# Antibody substitutions against phosphoribosylglycinamide formyltransferase

The target is bacterial phosphoribosylglycinamide formyltransferase, possibly a single domain of it: MILSMRIITELKEILYAKGLTLKFVAQELEKRLNKPYTLANLSNKLRNETITYREMKLIAEIIGSNLELK

The starting antibody Fv has a heavy chain (HC) and a light chain (LC), each numbered sequentially: VH: EVQLVQSGAEVKKPGASVKVSCKASGYTFDDYVIHWVRQAPGQGLEWIGGINPDDGETKYRQKFQGRVTMTADTSTSTVYMELSSLRSEDTAVYYCARPPHKEIGRRYRVVDEVWGQGTLVTVSS VL: DVQVTQSPSSLSASVGDRVTITCRSSQSSRSLSGINYLSWYLHKPGKAPQLLIYEASNRASGVPDRFSGSGSGTDFTLTISSLQPEDFATYYCMQNLRTPLTFGQGTKVEIK

Folding the sequences together gives this model.
Amino acid sequence: MILSMRIITELKEILYAKGLTLKFVAQELEKRLNKPYTLANLSNKLRNETITYREMKLIAEIIGSNLELK
Amino acid sequence: EVQLVQSGAEVKKPGASVKVSCKASGYTFDDYVIHWVRQAPGQGLEWIGGINPDDGETKYRQKFQGRVTMTADTSTSTVYMELSSLRSEDTAVYYCARPPHKEIGRRYRVVDEVWGQGTLVTVSS
Amino acid sequence: DVQVTQSPSSLSASVGDRVTITCRSSQSSRSLSGINYLSWYLHKPGKAPQLLIYEASNRASGVPDRFSGSGSGTDFTLTISSLQPEDFATYYCMQNLRTPLTFGQGTKVEIK
């Protein structure tokens, strides 16, 4: 749980500083994936570390960041 | 047109409270955080805090914790900043702002930064 | 909290001069995704702050080409290539990777 808490906490901090909400990100994911995607779905995936690489790449695009792997 | 329109100037005595409003229009209100920034005479810009209108989550700069309350009313697309226990040092122009955002990748979008016009709060005996 | 320090605190310059202002943050302003969350503002008395540069190097809408931003991590620079009469103002950098959002103390650009 420590790692999953850090991921969701880190993302929420970035979103807040950029002026965006998780709700906005979930809505944009729904549009881009062309499937239902709720705020609860996003929150749970971040908390449980079940978020996929594809989903994180889309989140990076939505928030205006490049995804970097190191 | 995206706008943030603030309430008018206020004059207060020390120990009182002030509540400044910021009405948003031209965009989906609860998709974005609103930040509050002030400038006292002869001083630089100072972030006070911000509010997520979606869930009401707030973040405040530590020096204001306990004296500031931010709220949002989605039915009127308005955020409020209330500052209590006013001191002469709180004399400042208070601004609300929606930060900029740039999407990248296949769906390029730019969301410009928007500022309210500012609200002068004067605290004097 | 992230401390943000500008240099110089003030400067005197003439129209046409190249002006450089630096900004240093006490912690990296670069996100995990590689974006530097550092903004530059112009502020004149009686007016709302005007965003010039966001994400270190992106010019905001309507900002003239003479304004440019550079830098990464902890060290950032705002450059005005040829100072104009309307550019005499106070300039602030701000980091917005982490709350609290923090501004530099400002750099006043005055006419020589």

All structures and binding effects here are computed, not measured, and may be mistaken.

## CDR-L2 and CDR-L3

Trial 1. With the starting design as the reference, what does LC E55N do in CDR-L2?

Result: Predicted binding hardly changes. An amide replaces an acid, but neither design is placed reliably on the target, so the role of the charge is unclear.

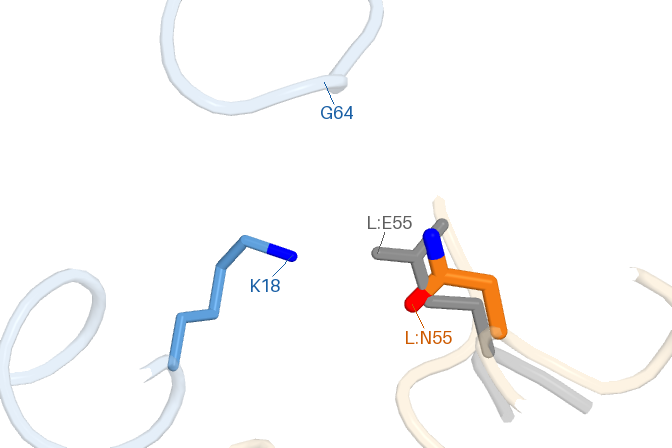
LC E55N near target K18 and G64, with the old side chain gray, the new one orange and target residues blue. Dashes in these pictures mark polar contacts in a single prediction; the text counts only contacts that most of the models share.

Trial 2. What about an aromatic ring in CDR-L3, through LC N96F?

Result: The variant is about as likely to bind as the reference, by the model. Phenylalanine trades hydrogen-bonding groups for nonpolar surface, and the binding geometry remains uncertain.

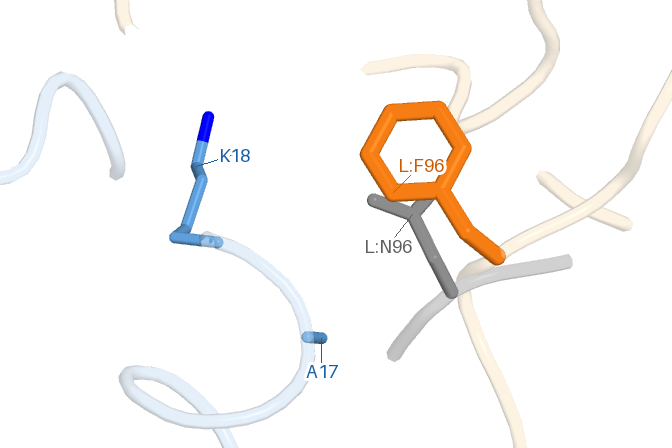
LC N96F with target A17 and K18.

Trial 3. How does a branched side chain, LC N96I, fare there?

Result: It is predicted to destabilize the complex. Since phenylalanine is tolerated, isoleucine's branching near the backbone may matter more than lost polarity, though no dependable contacts support that inference.

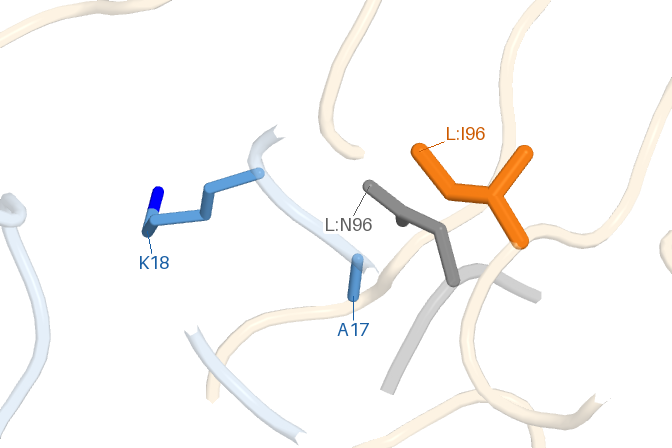
LC N96I with target A17 and K18.

## The charged residues of CDR-H3

Trial 4. What happens when HC R107Q removes a positive charge?

Result: The model sees little difference. Glutamine is shorter and neutral but still polar, and with either residue the loop's position on the target is unresolved.

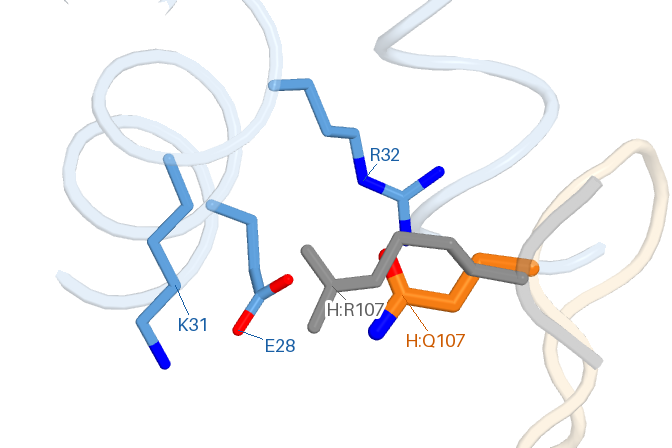
HC R107Q beside target E28, K31 and R32.

Trial 5. And when HC E103K reverses a charge?

Result: Binding becomes less likely, by the model. Another cation in a loop rich in arginine and lysine may be unfavorable, but the structures are too uncertain to show a cause.

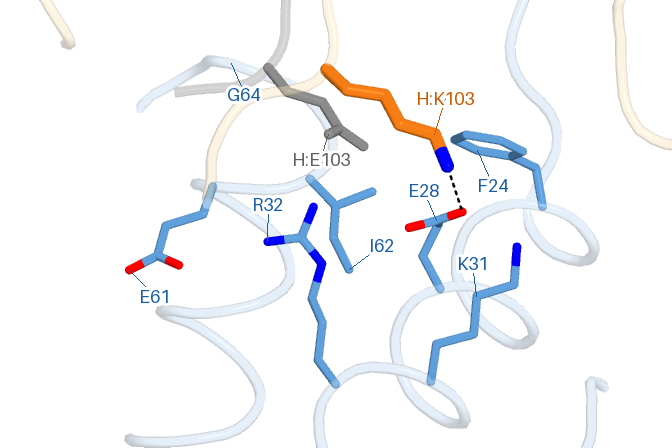
HC E103K with target residues including E28, K31, R32 and I62.

## CDR-H1 and CDR-H2

Trial 6. What comes of exchanging an acid for a ring in CDR-H1, with HC D30Y?

Result: Predicted stability stays about level. The antibody still has no well-defined placement, and removing this negative charge appears insufficient by itself.

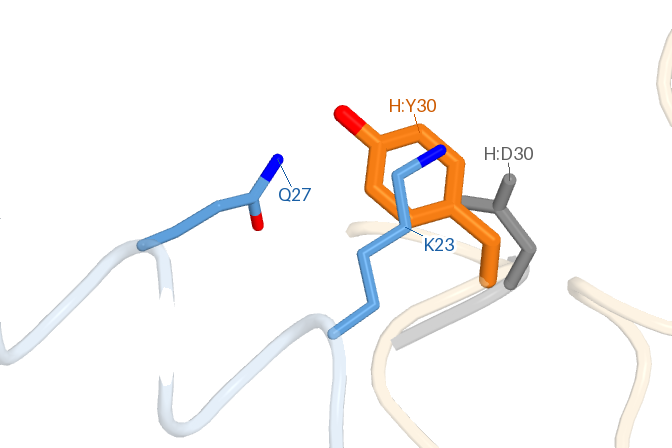
HC D30Y near target K23 and Q27.

Trial 7. How does HC K59M/P100D, spanning CDR-H2 and CDR-H3, compare?

Result: The pair leaves the modelled chance of binding much the same. Contacts can be read in this variant: methionine's nonpolar chain lies against target Y16, while HC D100 finds no lasting partner. The starting design remains the reference.

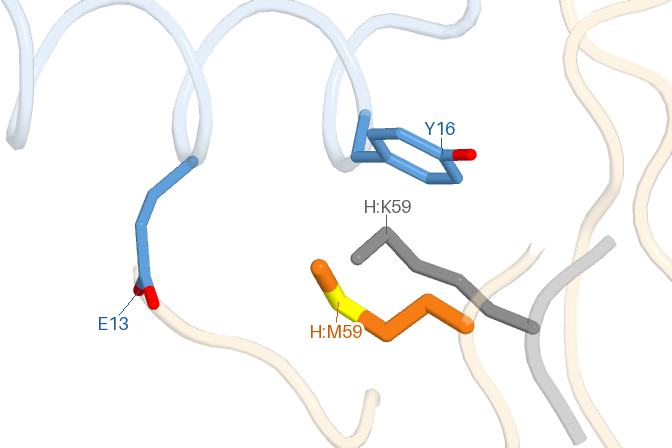
HC K59M near target E13 and Y16.

Trial 8. What does a small hydroxyl-bearing residue, HC D30T, do in CDR-H1?

Result: This substitution is predicted to stabilize the complex and enters the reference. Where the aspartate has no reliable placement, HC T30 rests against target K23 and hydrogen bonds to it, while its backbone bonds to target T21. Since tyrosine also removes the charge without helping, threonine's compact shape and closely held hydroxyl probably matter.

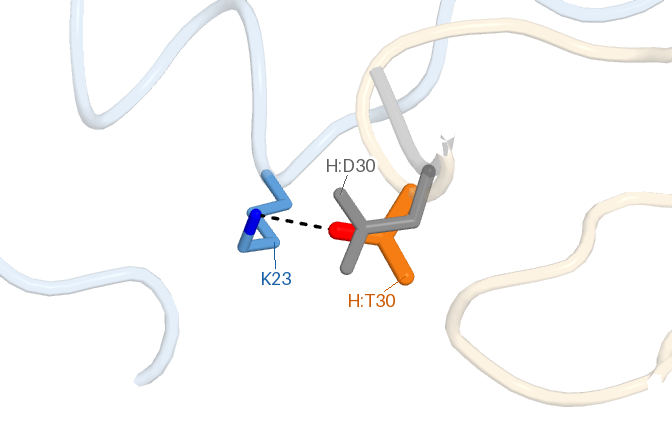
HC D30T beside target K23.

Trial 9. Next door, what follows from HC D31N?

Result: The design is more likely to bind, by the model, and becomes the reference. HC N31 keeps the backbone hydrogen bonds with target T21 and the packing against F24, but exchanges a salt bridge to K23 for a hydrogen bond to Q27. An amide can both donate and accept, which may suit that glutamine. HC R107 also loses its close contact with target R32, possibly easing repulsion.

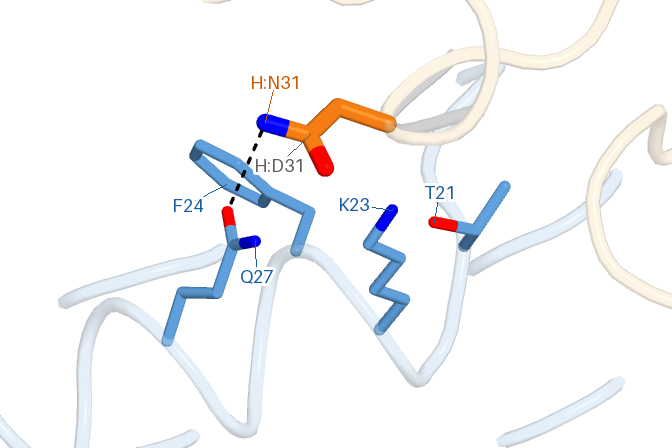
HC D31N with target T21, K23, F24 and Q27.

Trial 10. Does HC H35N, at the end of CDR-H1, change anything?

Result: Very little changes in predicted binding. Histidine sits against target Y16, whereas the smaller asparagine only grazes it, suggesting that this contact is dispensable.

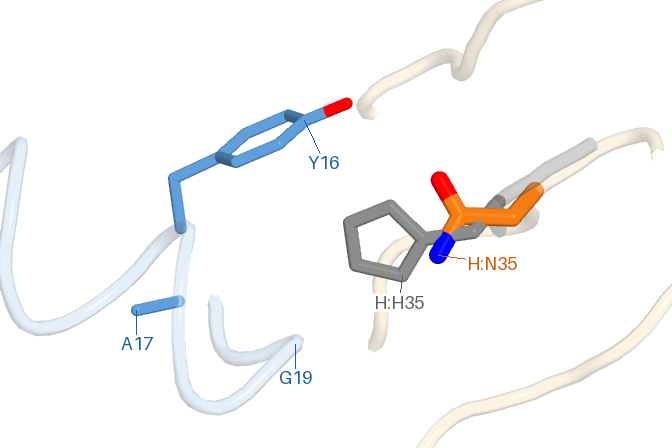
HC H35N with target Y16, A17 and G19.

Trial 11. What if HC T58V swaps a hydroxyl for a methyl in CDR-H2?

Result: The complex is predicted to be about equally stable. These similarly shaped residues both scarcely reach target Y16, so their polarity probably counts for little.

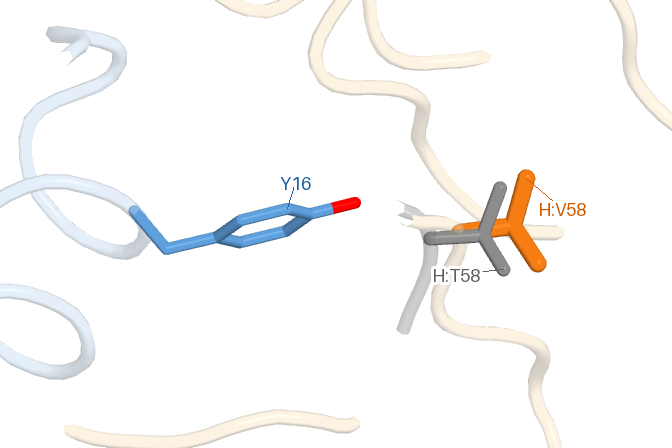
HC T58V near target Y16.

Trial 12. How do two larger side chains, HC T30Q/G50W, fare together?

Result: They are predicted to destabilize the complex. HC Q30 retains the backbone bond to target T21 but loses threonine's hydrogen bond and packing with K23. In CDR-H2, HC W50 presses against target Y16 in place of glycine's backbone bond, and HC H35 and K59 stop packing against that ring.

HC D54 gains a salt bridge to target K23 and HC E57 a hydrogen bond to target Y16, but HC R107 again approaches the like-charged target R32. Either substitution, or both, could be responsible for the setback.

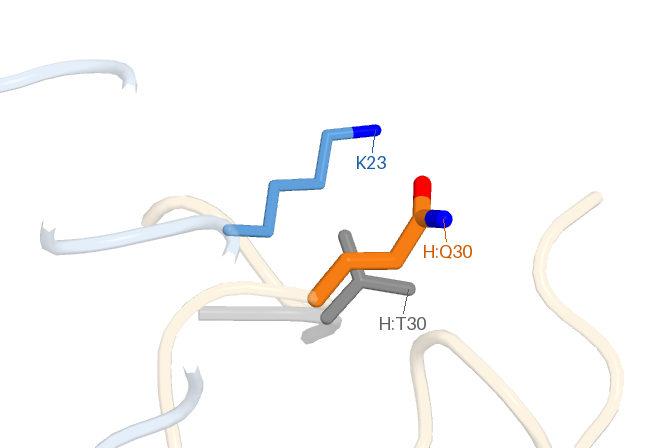
HC T30Q beside target K23.

## CDR-H3 and CDR-L3

Trial 13. What happens when HC H101M replaces a ring with a flexible chain?

Result: By the model, this variant is less likely to bind. Histidine nestles against target L20, F24 and I63 and hydrogen bonds to the backbone of I62, while methionine holds no consistent contact. The salt bridge from HC E103 to target R32 also disappears, as do contacts from HC I104 to target E61 and G64.

LC L32 and S33 pick up contacts along target G64 to N66, apparently without compensating. A rigid ring with a polar group may anchor CDR-H3 on this hydrophobic patch.

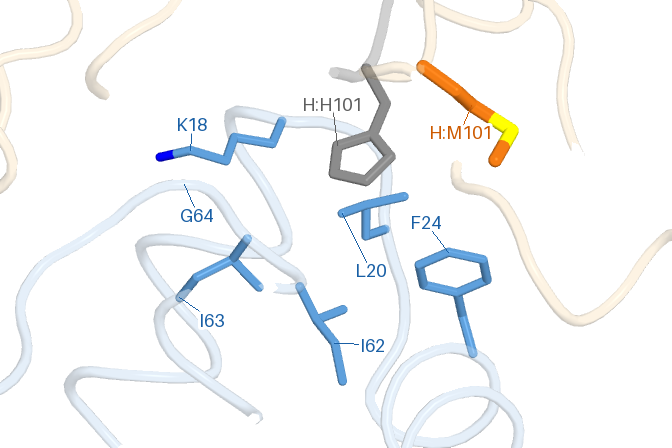
HC H101M with target residues including L20, F24, I62 and I63.

Trial 14. What about aromatic substitutions in both loops, HC H101Y/LC L97F?

Result: Predicted binding is essentially unchanged, and the reference stays. Tyrosine preserves the packing against target L20 and F24 and the bond to the I62 backbone, while leaning on I62 instead of I63. That fits a preference for a polar ring, though tyrosine is not tested alone. LC F97, like leucine, merely brushes target A17, and LC I35 gains contact with target G64.

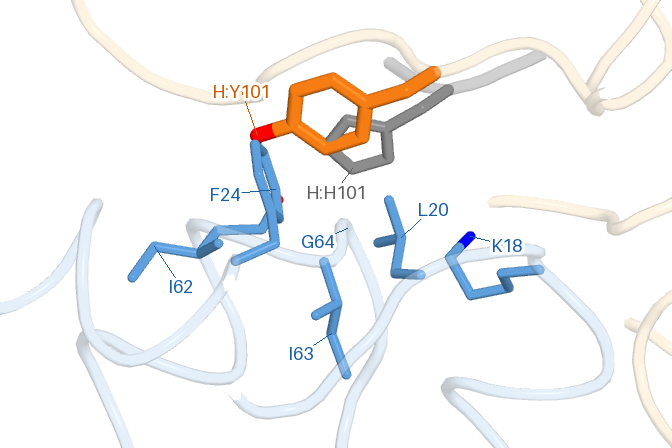
HC H101Y with target residues including L20, F24, I62 and I63.

## CDR-H2, CDR-L1 and the base of CDR-H3

Trial 15. What does HC G50L do by itself?

Result: The model rates binding about as likely as before. Leucine packs against target Y16, replacing glycine's backbone bond, and HC H35 loses its contact with the ring. Meanwhile HC N52 gains packing and HC E57 a hydrogen bond with that tyrosine, and the glutamate also pairs with target K12. Gains and losses may cancel, and the position seems to have room for a moderate side chain.

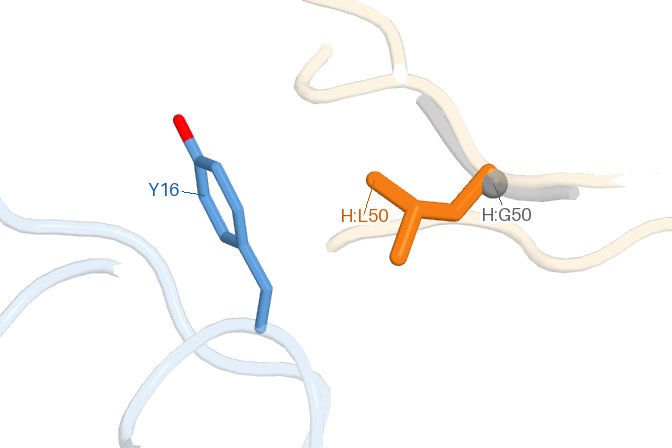
HC G50L beside target Y16.

Trial 16. And replacing a glycine in CDR-L1, with LC G34V?

Result: Valine is predicted to stabilize the complex and is carried into the reference. Neither residue touches the target steadily in this comparison, so the effect looks indirect. LC L32 now packs against target I14, and HC E57 against target Y16. Valine restricts backbone motion and may hold its loop in a useful shape.

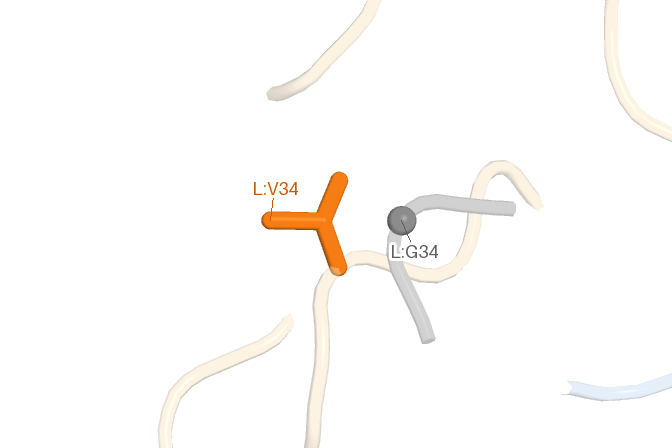
LC G34V, with no target residue close enough to draw.

Trial 17. Does trimming one carbon with HC I51V matter?

Result: No appreciable change in stability is predicted. Both residues hydrogen bond to target Y16 through their backbone, which plausibly explains the tolerance. An added contact between LC I35 and target G64 brings no evident benefit.

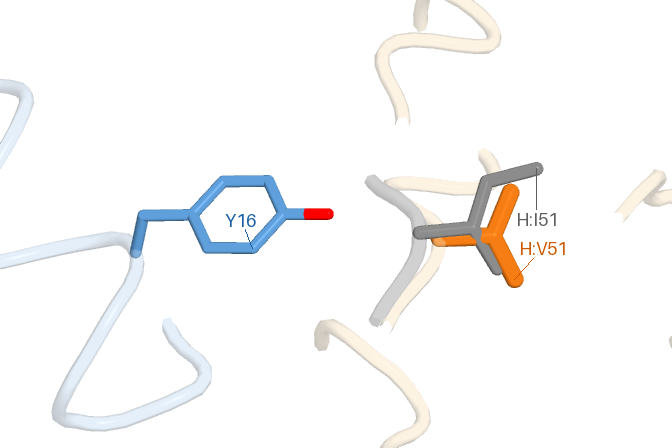
HC I51V near target Y16.

Trial 18. How does HC P100G/LC I35K, in CDR-H3 and CDR-L1, compare?

Result: The pair makes binding more likely, by the model, and both substitutions are kept. LC I35 only skims target S65, whereas the longer, charged lysine forms a salt bridge with E68. LC S33 also gains packing against target K70. HC G100, like proline, hardly meets target K18. The salt bridge is a plausible cause, but glycine may also relax CDR-H3, and the two effects cannot be separated.

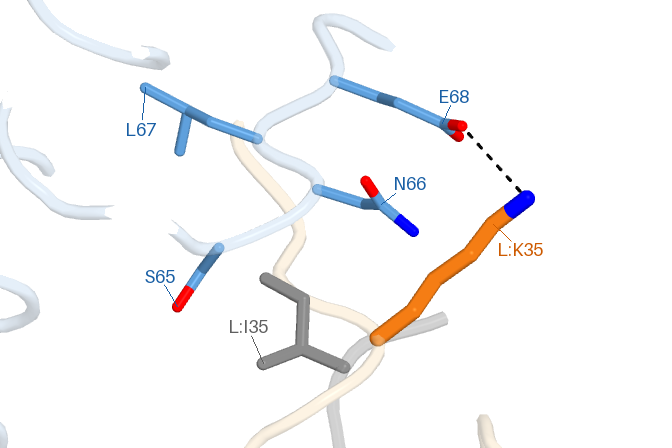
LC I35K with target S65, N66, L67 and E68.

## The whole interface

The best design carries HC D30T/D31N/P100G and LC G34V/I35K, and is far more likely to bind than the start, by the model: VH: EVQLVQSGAEVKKPGASVKVSCKASGYTFTNYVIHWVRQAPGQGLEWIGGINPDDGETKYRQKFQGRVTMTADTSTSTVYMELSSLRSEDTAVYYCARPGHKEIGRRYRVVDEVWGQGTLVTVSS VL: DVQVTQSPSSLSASVGDRVTITCRSSQSSRSLSVKNYLSWYLHKPGKAPQLLIYEASNRASGVPDRFSGSGSGTDFTLTISSLQPEDFATYYCMQNLRTPLTFGQGTKVEIK

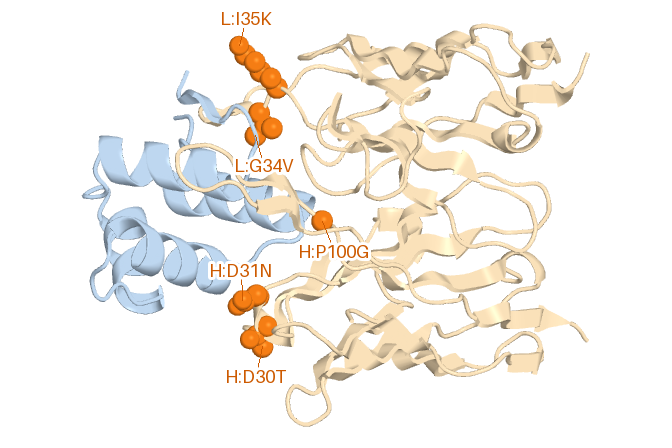
The final complex, with the target pale blue, the binder pale orange and side chains that differ from the start as orange spheres.

What, then, does this target want from a binder? In CDR-H1, the predictions favor compact, neutral, polar side chains: HC T30 and N31 hydrogen bond to target K23 and Q27 while their backbones hold T21. In CDR-H3, they favor a hydrogen-bonding ring at HC 101 against target L20 and F24, and an acid at HC 103, which pairs with target R32. Target Y16 is surrounded largely by CDR-H2, whose backbone bonds and packing tolerate several modest substitutions.

In CDR-L1, the predictions favor valine at LC 34, which in the final complex joins LC L32 against target I14, and lysine at LC 35 facing target E68, tested only alongside HC G100. They argue against methionine at HC 101, lysine at HC 103, isoleucine at LC 96 and the bulky combination HC T30Q/G50W.